# Substitutions in a minibinder against a Blastopirellula DUF1569 protein

The site on this target, a DUF1569 domain-containing protein from Blastopirellula, posed the problem of recognizing a surface with few polar side chains. Leucine, valine, proline and phenylalanine dominated its helices and neighboring loops. The 78-residue helical minibinder therefore had to fit an uneven, greasy surface on which many of the available hydrogen-bonding groups belonged to the backbone.

All complexes described here were models, and every binding outcome was predicted from them rather than measured.

Target sequence: MPILSEVFHPISSQPPLEDLRERLRAIVRSPHVNLGRWTTAQIFYHLAGAIEGSLEGLPQGYSLVVRLLVRPLRHLVTSIRFPPWLPIPQAIRFKLDPPSDAELMAQYERLMKAIDRFQSFQEEHPPHPVLGKLSRAEWIAFHQQHCRHHLSFIRLTKASPNTDP

Starting binder sequence: NLSSPFFAQFRNPKARRNAQDAVREVLDIVRAVIEYLEARLASDDDDDDERERLERHIEILRAYRFLLRAFQAYLDSQ

Co-folded model of the target and the binder:
Amino acid sequence: MPILSEVFHPISSQPPLEDLRERLRAIVRSPHVNLGRWTTAQIFYHLAGAIEGSLEGLPQGYSLVVRLLVRPLRHLVTSIRFPPWLPIPQAIRFKLDPPSDAELMAQYERLMKAIDRFQSFQEEHPPHPVLGKLSRAEWIAFHQQHCRHHLSFIRLTKASPNTDP
Amino acid sequence: NLSSPFFAQFRNPKARRNAQDAVREVLDIVRAVIEYLEARLASDDDDDDERERLERHIEILRAYRFLLRAFQAYLDSQ
Repeated sequence: MPILSEVFHPISSQPPLEDLRERLRAIVRSPHVNLGRWTTAQIFYHLAGAIEGSLEGLPQGYSLVVRLLVRPLRHLVTSIRFPPWLPIPQAIRFKLDPPSDAELMAQYERLMKAIDRFQSFQEEHPPHPVLGKLSRAEWIAFHQQHCRHHLSFIRLTKASPNTDP
Repeated sequence: NLSSPFFAQFRNPKARRNAQDAVREVLDIVRAVIEYLEARLASDDDDDDERERLERHIEILRAYRFLLRAFQAYLDSQ
């Protein structure tokens, strides 16, 4: 029978967030358009910052009322698979505004490195600035949903799968 | 205790307005999530264990929505 620690930590065939790498590689290798206001580089900047911040600490500044209203729902919101287009309320958006001059390949490499760091991280995560303390499993679910949301604004176009001929 | 520091802050019009805006935004999220989960239950695509989990989530969200509406009414009365 499994020992308690194995039951408490679900067995996975992939490292956390590994499935994101294939989508990120496809985006940088393929023609695509942006459906929202951010460029692809800006989206990668924001996502990399969010993942790095889950290891180092994210920007603060949220009102006590917002934190008290949202924090009791932290376990529920991290357990639900949301539609990726569901808007993120302004009051809870990360304060990780990307610069106008974000460079695609630099932010792609940064984001891939952030995933590497997350996968090898064995310490206690700093608290989420609104939701408070999250378990590692909850952080994984959070990052999956957060990435799915922002990546949903990148649409691959039907063209050469590589660079120009 | 309505005289506590937490409730006393809402006699300040700016703090009260900020709280009202936050409650409204959270209520919008809770409504959207409940509607999504209800639609998912209606589609009948999930197994029995997942359907039970979804029903529990909806119940929790409905109870939370009730408390948020009560807090909203309190803020509106200040």

Each step modified the running best and was compared with it.

## R11K

Binder R11, in helix 1, had no steady contact with the target. Replacing it with lysine was predicted to be harmless but brought no clear gain, so the starting design remained the running best. K11 also stayed clear of the target, and exchanging one positive side chain for another probably mattered little there.

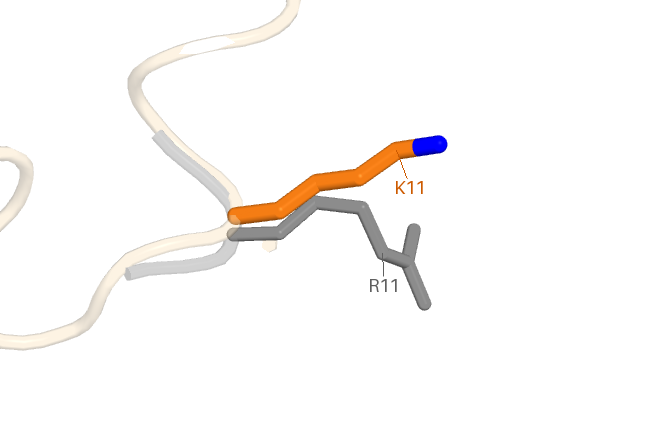
R11K, with no target residue near enough to draw; in the close-ups, old side chains are gray, new ones orange and target residues blue. The close-ups each come from a single predicted structure, whose polar contacts are dashed; the text follows the consensus of the predictions, so the two can differ.

## D46L

Binder D46 sat in the loop between helices 2 and 3 and made no lasting target contact. With leucine in its place, computed binding went up, and the variant became the running best. L46 did not engage the target either, so contacts did not explain the gain. Removing a charge from this very acidic loop may have acted indirectly.

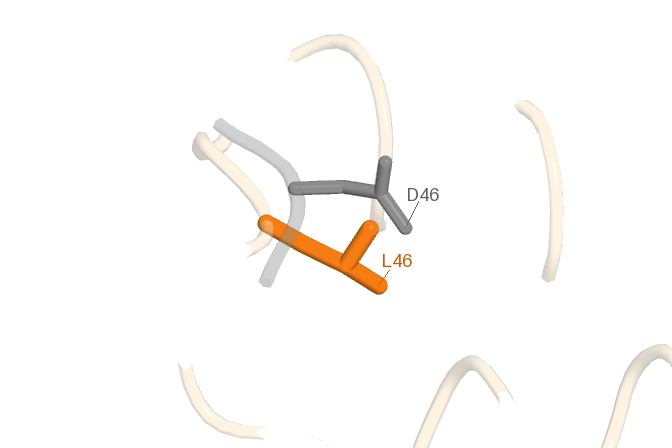
D46L, with no target residue within drawing range.

## E25Y+L68K

Binder E25, in helix 2, lay against target P89 and Q90 and hydrogen-bonded to the backbone of Q90 and A91. Binder L68, in helix 3, rested on target L69. The pair of substitutions was predicted to impair binding and was dropped. The variant could not be placed on the target with confidence. Tyrosine may have disrupted the backbone hydrogen bonds, and lysine put a charge at a nonpolar contact, but their effects could not be separated.

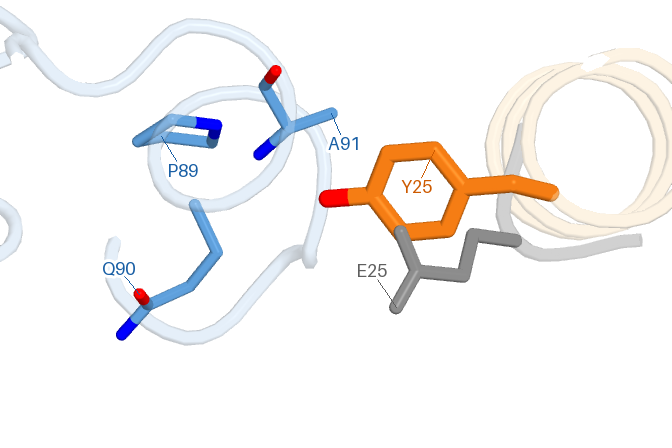
The E25Y substitution, shown with target P89, Q90 and A91.

## Y64H

Binder Y64, in helix 3, formed a hydrogen bond to the backbone of target L69 and leaned on L73. Computed binding went down with histidine, and the running best kept its tyrosine. H64 preserved both interactions, leaving no obvious cause. The smaller, more polar ring may have covered the leucine less well in this background.

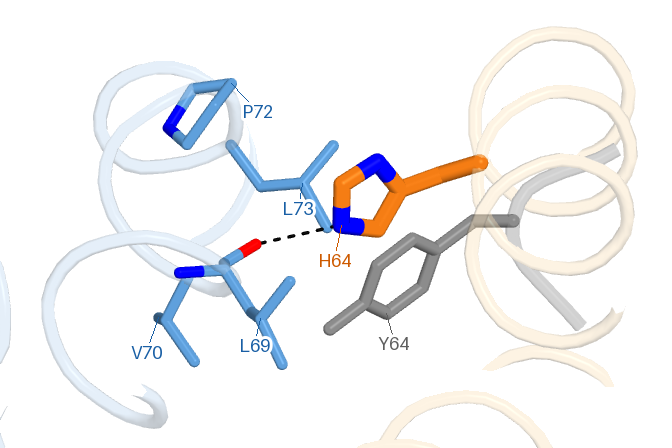
Y64H beside target L69, V70, P72 and L73.

## E35A

Binder E35 belonged to helix 2 but had no stable partner on the target. Shortening it to alanine left computed binding about level, and the substitution was not kept. A35 likewise made no steady contact, suggesting that this position contributed little to the interface.

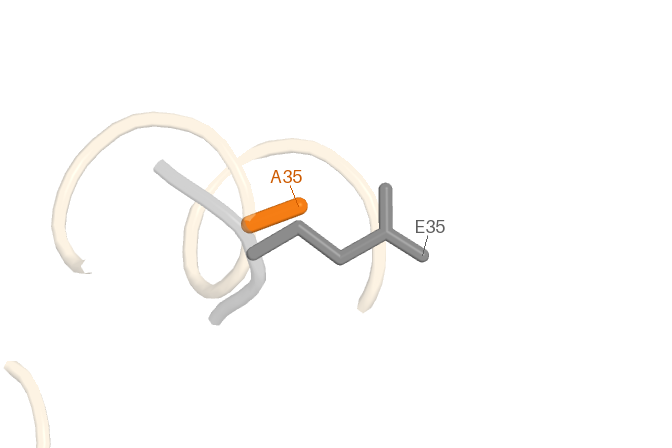
E35A, where no target residue lay close enough to show.

## E25K

This step changed only binder E25, the glutamate that met target P89 and Q90 and the backbone of Q90 and A91. Lysine was predicted to be very harmful and was rejected. No reliable binding arrangement emerged. A carboxylate can accept hydrogen bonds from backbone NH groups, whereas lysine cannot and tyrosine is a poor stand-in, which would fit both results involving this position.

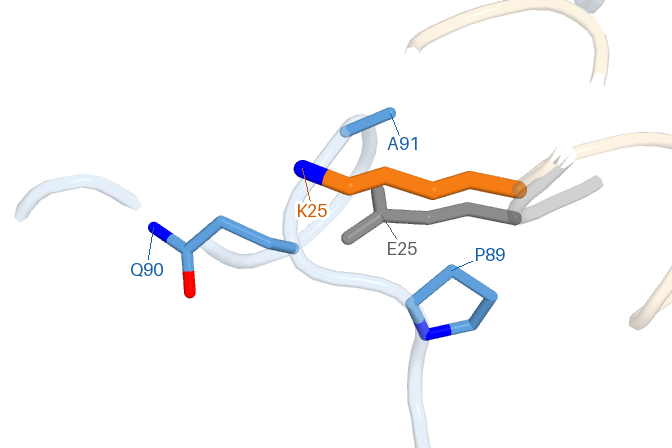
E25K near target P89, Q90 and A91.

## Y36R

Binder Y36, in helix 2, rested against P83 in a target loop. Arginine there sent computed binding sharply down, so tyrosine stayed. The model gave no dependable placement for the variant. Aromatic rings stack well against proline, and a flexible, charged side chain was probably a poor replacement on this nonpolar patch.

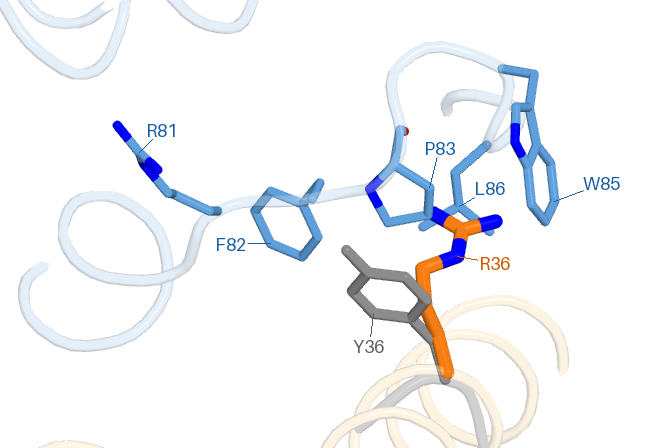
Y36R, with the variant overlaid on the earlier design's pose, beside target R81, F82, P83, W85 and L86.

## I29L+Y64H

Binder I29, in helix 2, touched target P89, while binder Y64 contacted L73 and the backbone of L69. Together, the substitutions were predicted to improve binding, and both entered the running best. L29 reached target L86 as well as P89. H64 kept the tyrosine's interactions and added contact with P72.

Because Y64H alone had lowered computed binding, the comparison pointed to I29L as the helpful change, at least alongside histidine. Leucine branches farther from the backbone than isoleucine and may have fitted the loop better. I29L was not tested with Y64 retained.

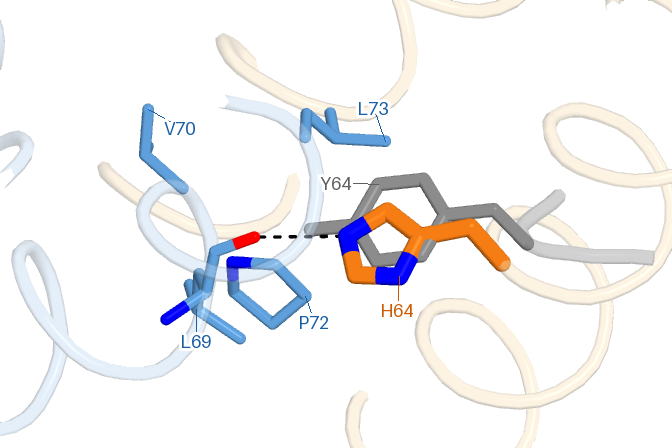
The Y64H half of the pair, with target L69, V70, P72 and L73.

## I60Y

Binder I60, in helix 3, had no persistent contact with the target. Tyrosine was predicted to be helpful and was carried forward. Y60 lay against target P72 and H75 and hydrogen-bonded to the P72 backbone. Elsewhere, binder V26 gained contact with target L69, and binder V33 with L86. The longer side chain apparently bridged a gap, offering a ring to the proline and a hydroxyl to the backbone.

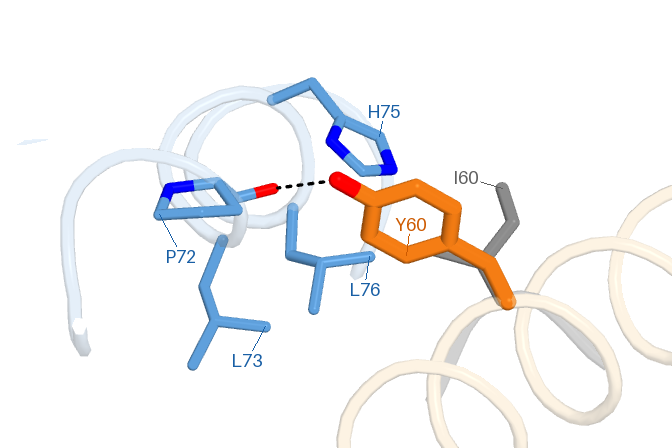
I60Y with target P72, L73, H75 and L76.

## F6L

Binder F6, in helix 1, covered a cluster formed by target L64, V65 and L68. Leucine was predicted to impair binding severely and was discarded. The position of the variant on the target was uncertain. Since leucine is also hydrophobic, the loss suggested that the cluster needed the breadth or flat shape of a ring.

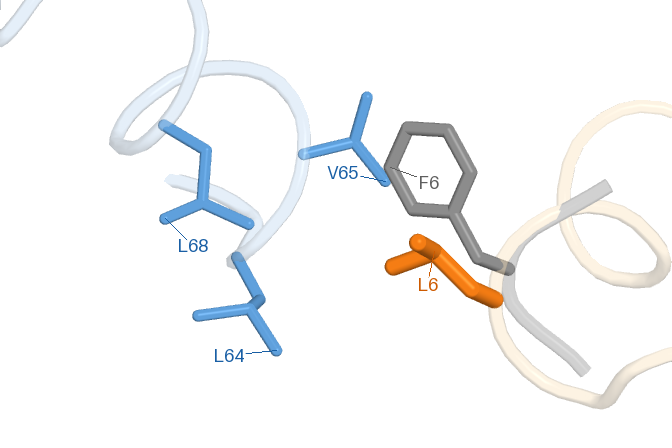
F6L at target L64, V65 and L68.

## F6Y

Binder F6, the ring spanning target L64, V65 and L68, was next replaced by tyrosine. Computed binding fell steeply, and the running best was unchanged. Y6 only grazed V65 and L68. Binder A19 gained contact with target V65, but binder V33, Y60 and F71 lost theirs with L86, H75 and L69, respectively. The added hydroxyl probably fitted poorly against this greasy cluster, so aromatic character alone did not seem sufficient.

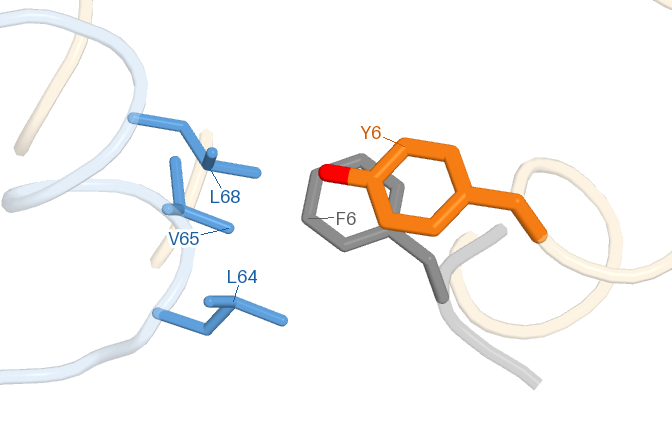
F6Y at target L64, V65 and L68.

## L29Q

Binder L29 nestled against target L86 and P89. Glutamine was predicted to be strongly harmful and was not adopted. No trustworthy complex was obtained. Although similar in size, glutamine would have put a polar amide against nonpolar groups that isoleucine and leucine could meet more comfortably.

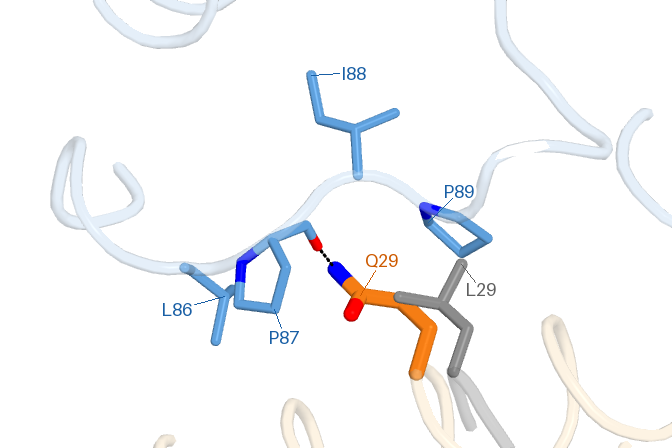
L29Q alongside target L86, P87, I88 and P89.

## R53L+H57Y

In helix 3, binder R53 hydrogen-bonded to the backbone of target S79, and binder H57 contacted L76 and I80. The two substitutions were predicted to be harmless, with no real advantage, and the running best stood.

L53 gave up the hydrogen bond and met target F8. Y57 retained the histidine's partners and both touched and hydrogen-bonded to S79. Binder Y36, R40 and E50 gained contacts with target F82, V7 and F8, respectively, while binder Y60 lost H75. Gains and losses may have offset each other, and the added contacts did not translate into better predicted binding.

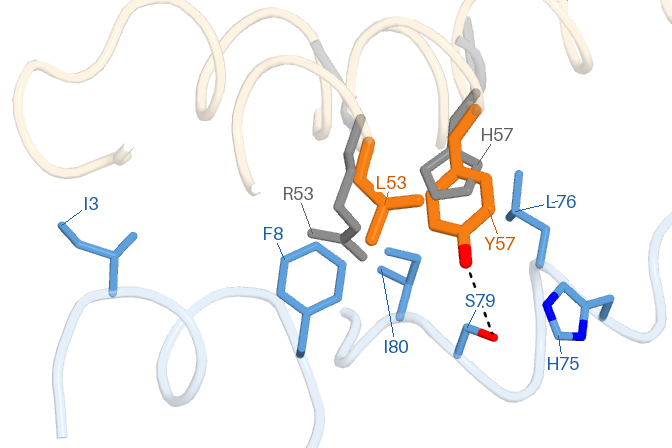
R53L+H57Y with target I3, F8, H75, L76, S79 and I80.

## V33M

Binder V33, in helix 2, touched target F82 and L86. Computed binding rose with methionine, which joined the running best. M33 itself contacted only F82, but binder D28 and A32 now met target P87, and binder V30 met L73. Binder L37 lost contact with I80, R53 its hydrogen bond to S79, and Y60 its contact with H75. The longer, flexible side chain may have let helix 2 settle differently against the loop, although this mixed exchange did not establish a cause.

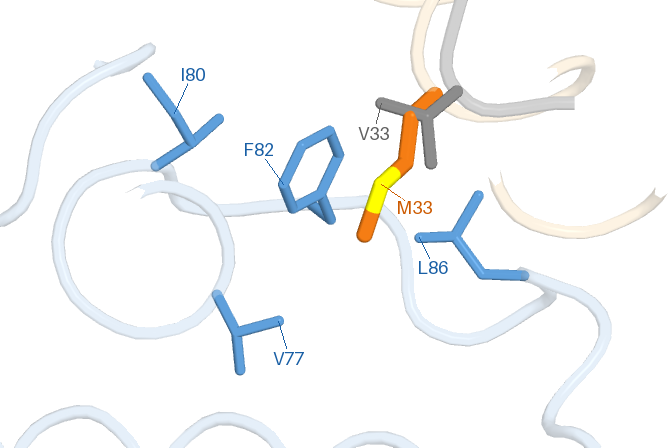
V33M near target V77, I80, F82 and L86.

## Y36M

By this step, binder Y36 contacted target F82 and P83 and hydrogen-bonded to the R81 backbone. Methionine was predicted to be harmful and was left out. M36 touched V7, I80, F82 and P83 but lacked the hydrogen bond. Binder L29 moved from target L86 to F82, binder M33 gained L76 and V77, and binder D28 and A32 lost P87. Methionine cost less than arginine had, plausibly because it preserved nonpolar packing, yet neither supplied tyrosine's ring and hydroxyl.

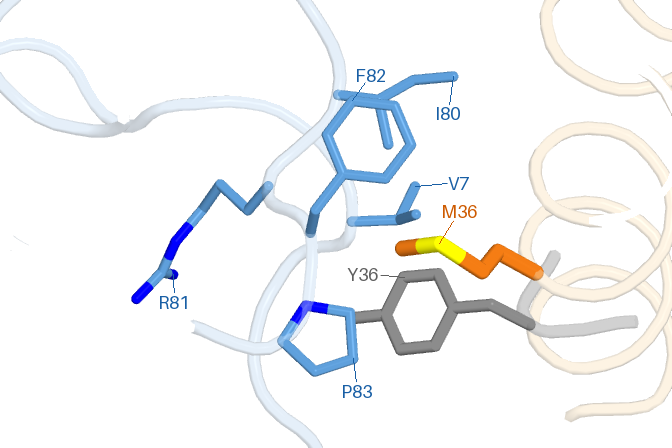
Y36M with target V7, I80, R81, F82 and P83.

## The resulting design

The best design overall carried I29L+V33M+D46L+I60Y+Y64H. Its predicted binding was far better than that of the starting design, and its interface was modeled with confidence.

Final binder sequence: NLSSPFFAQFRNPKARRNAQDAVREVLDLVRAMIEYLEARLASDDLDDDERERLERHIEYLRAHRFLLRAFQAYLDSQ

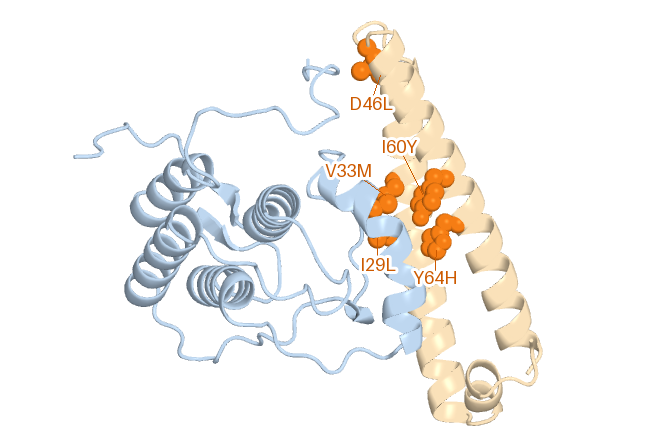
The whole final complex, with the target pale blue, the binder pale orange and the side chains that differ from the start as orange spheres.

## What the predictions favored

The predictions favored closely fitted nonpolar side chains at the main patches: phenylalanine at binder position 6 for target L64, V65 and L68, leucine at 29 for L86 and P89, and methionine at 33 for F82. Binder V23, V26, L68 and F71 surrounded target L69, and H57 and L61 covered L76, although none of these was varied alone.

Polar groups were favored where they could reach the target backbone: glutamate at binder position 25 for Q90, tyrosine at 36 for R81 and tyrosine at 60 for P72. Both tyrosines also packed against prolines. Position 64 took a ring that hydrogen-bonded to the L69 backbone, with histidine retained only in combination with L29. Away from the interface, leucine at 46 helped for unclear reasons.

The substitutions to avoid were leucine or tyrosine at binder position 6, lysine at 25, glutamine at 29, arginine or methionine at 36, and the E25Y+L68K pair. Extra contacts were not enough to raise predicted binding, and in the less favorable cases they came at the expense of an existing backbone hydrogen bond or nonpolar contact.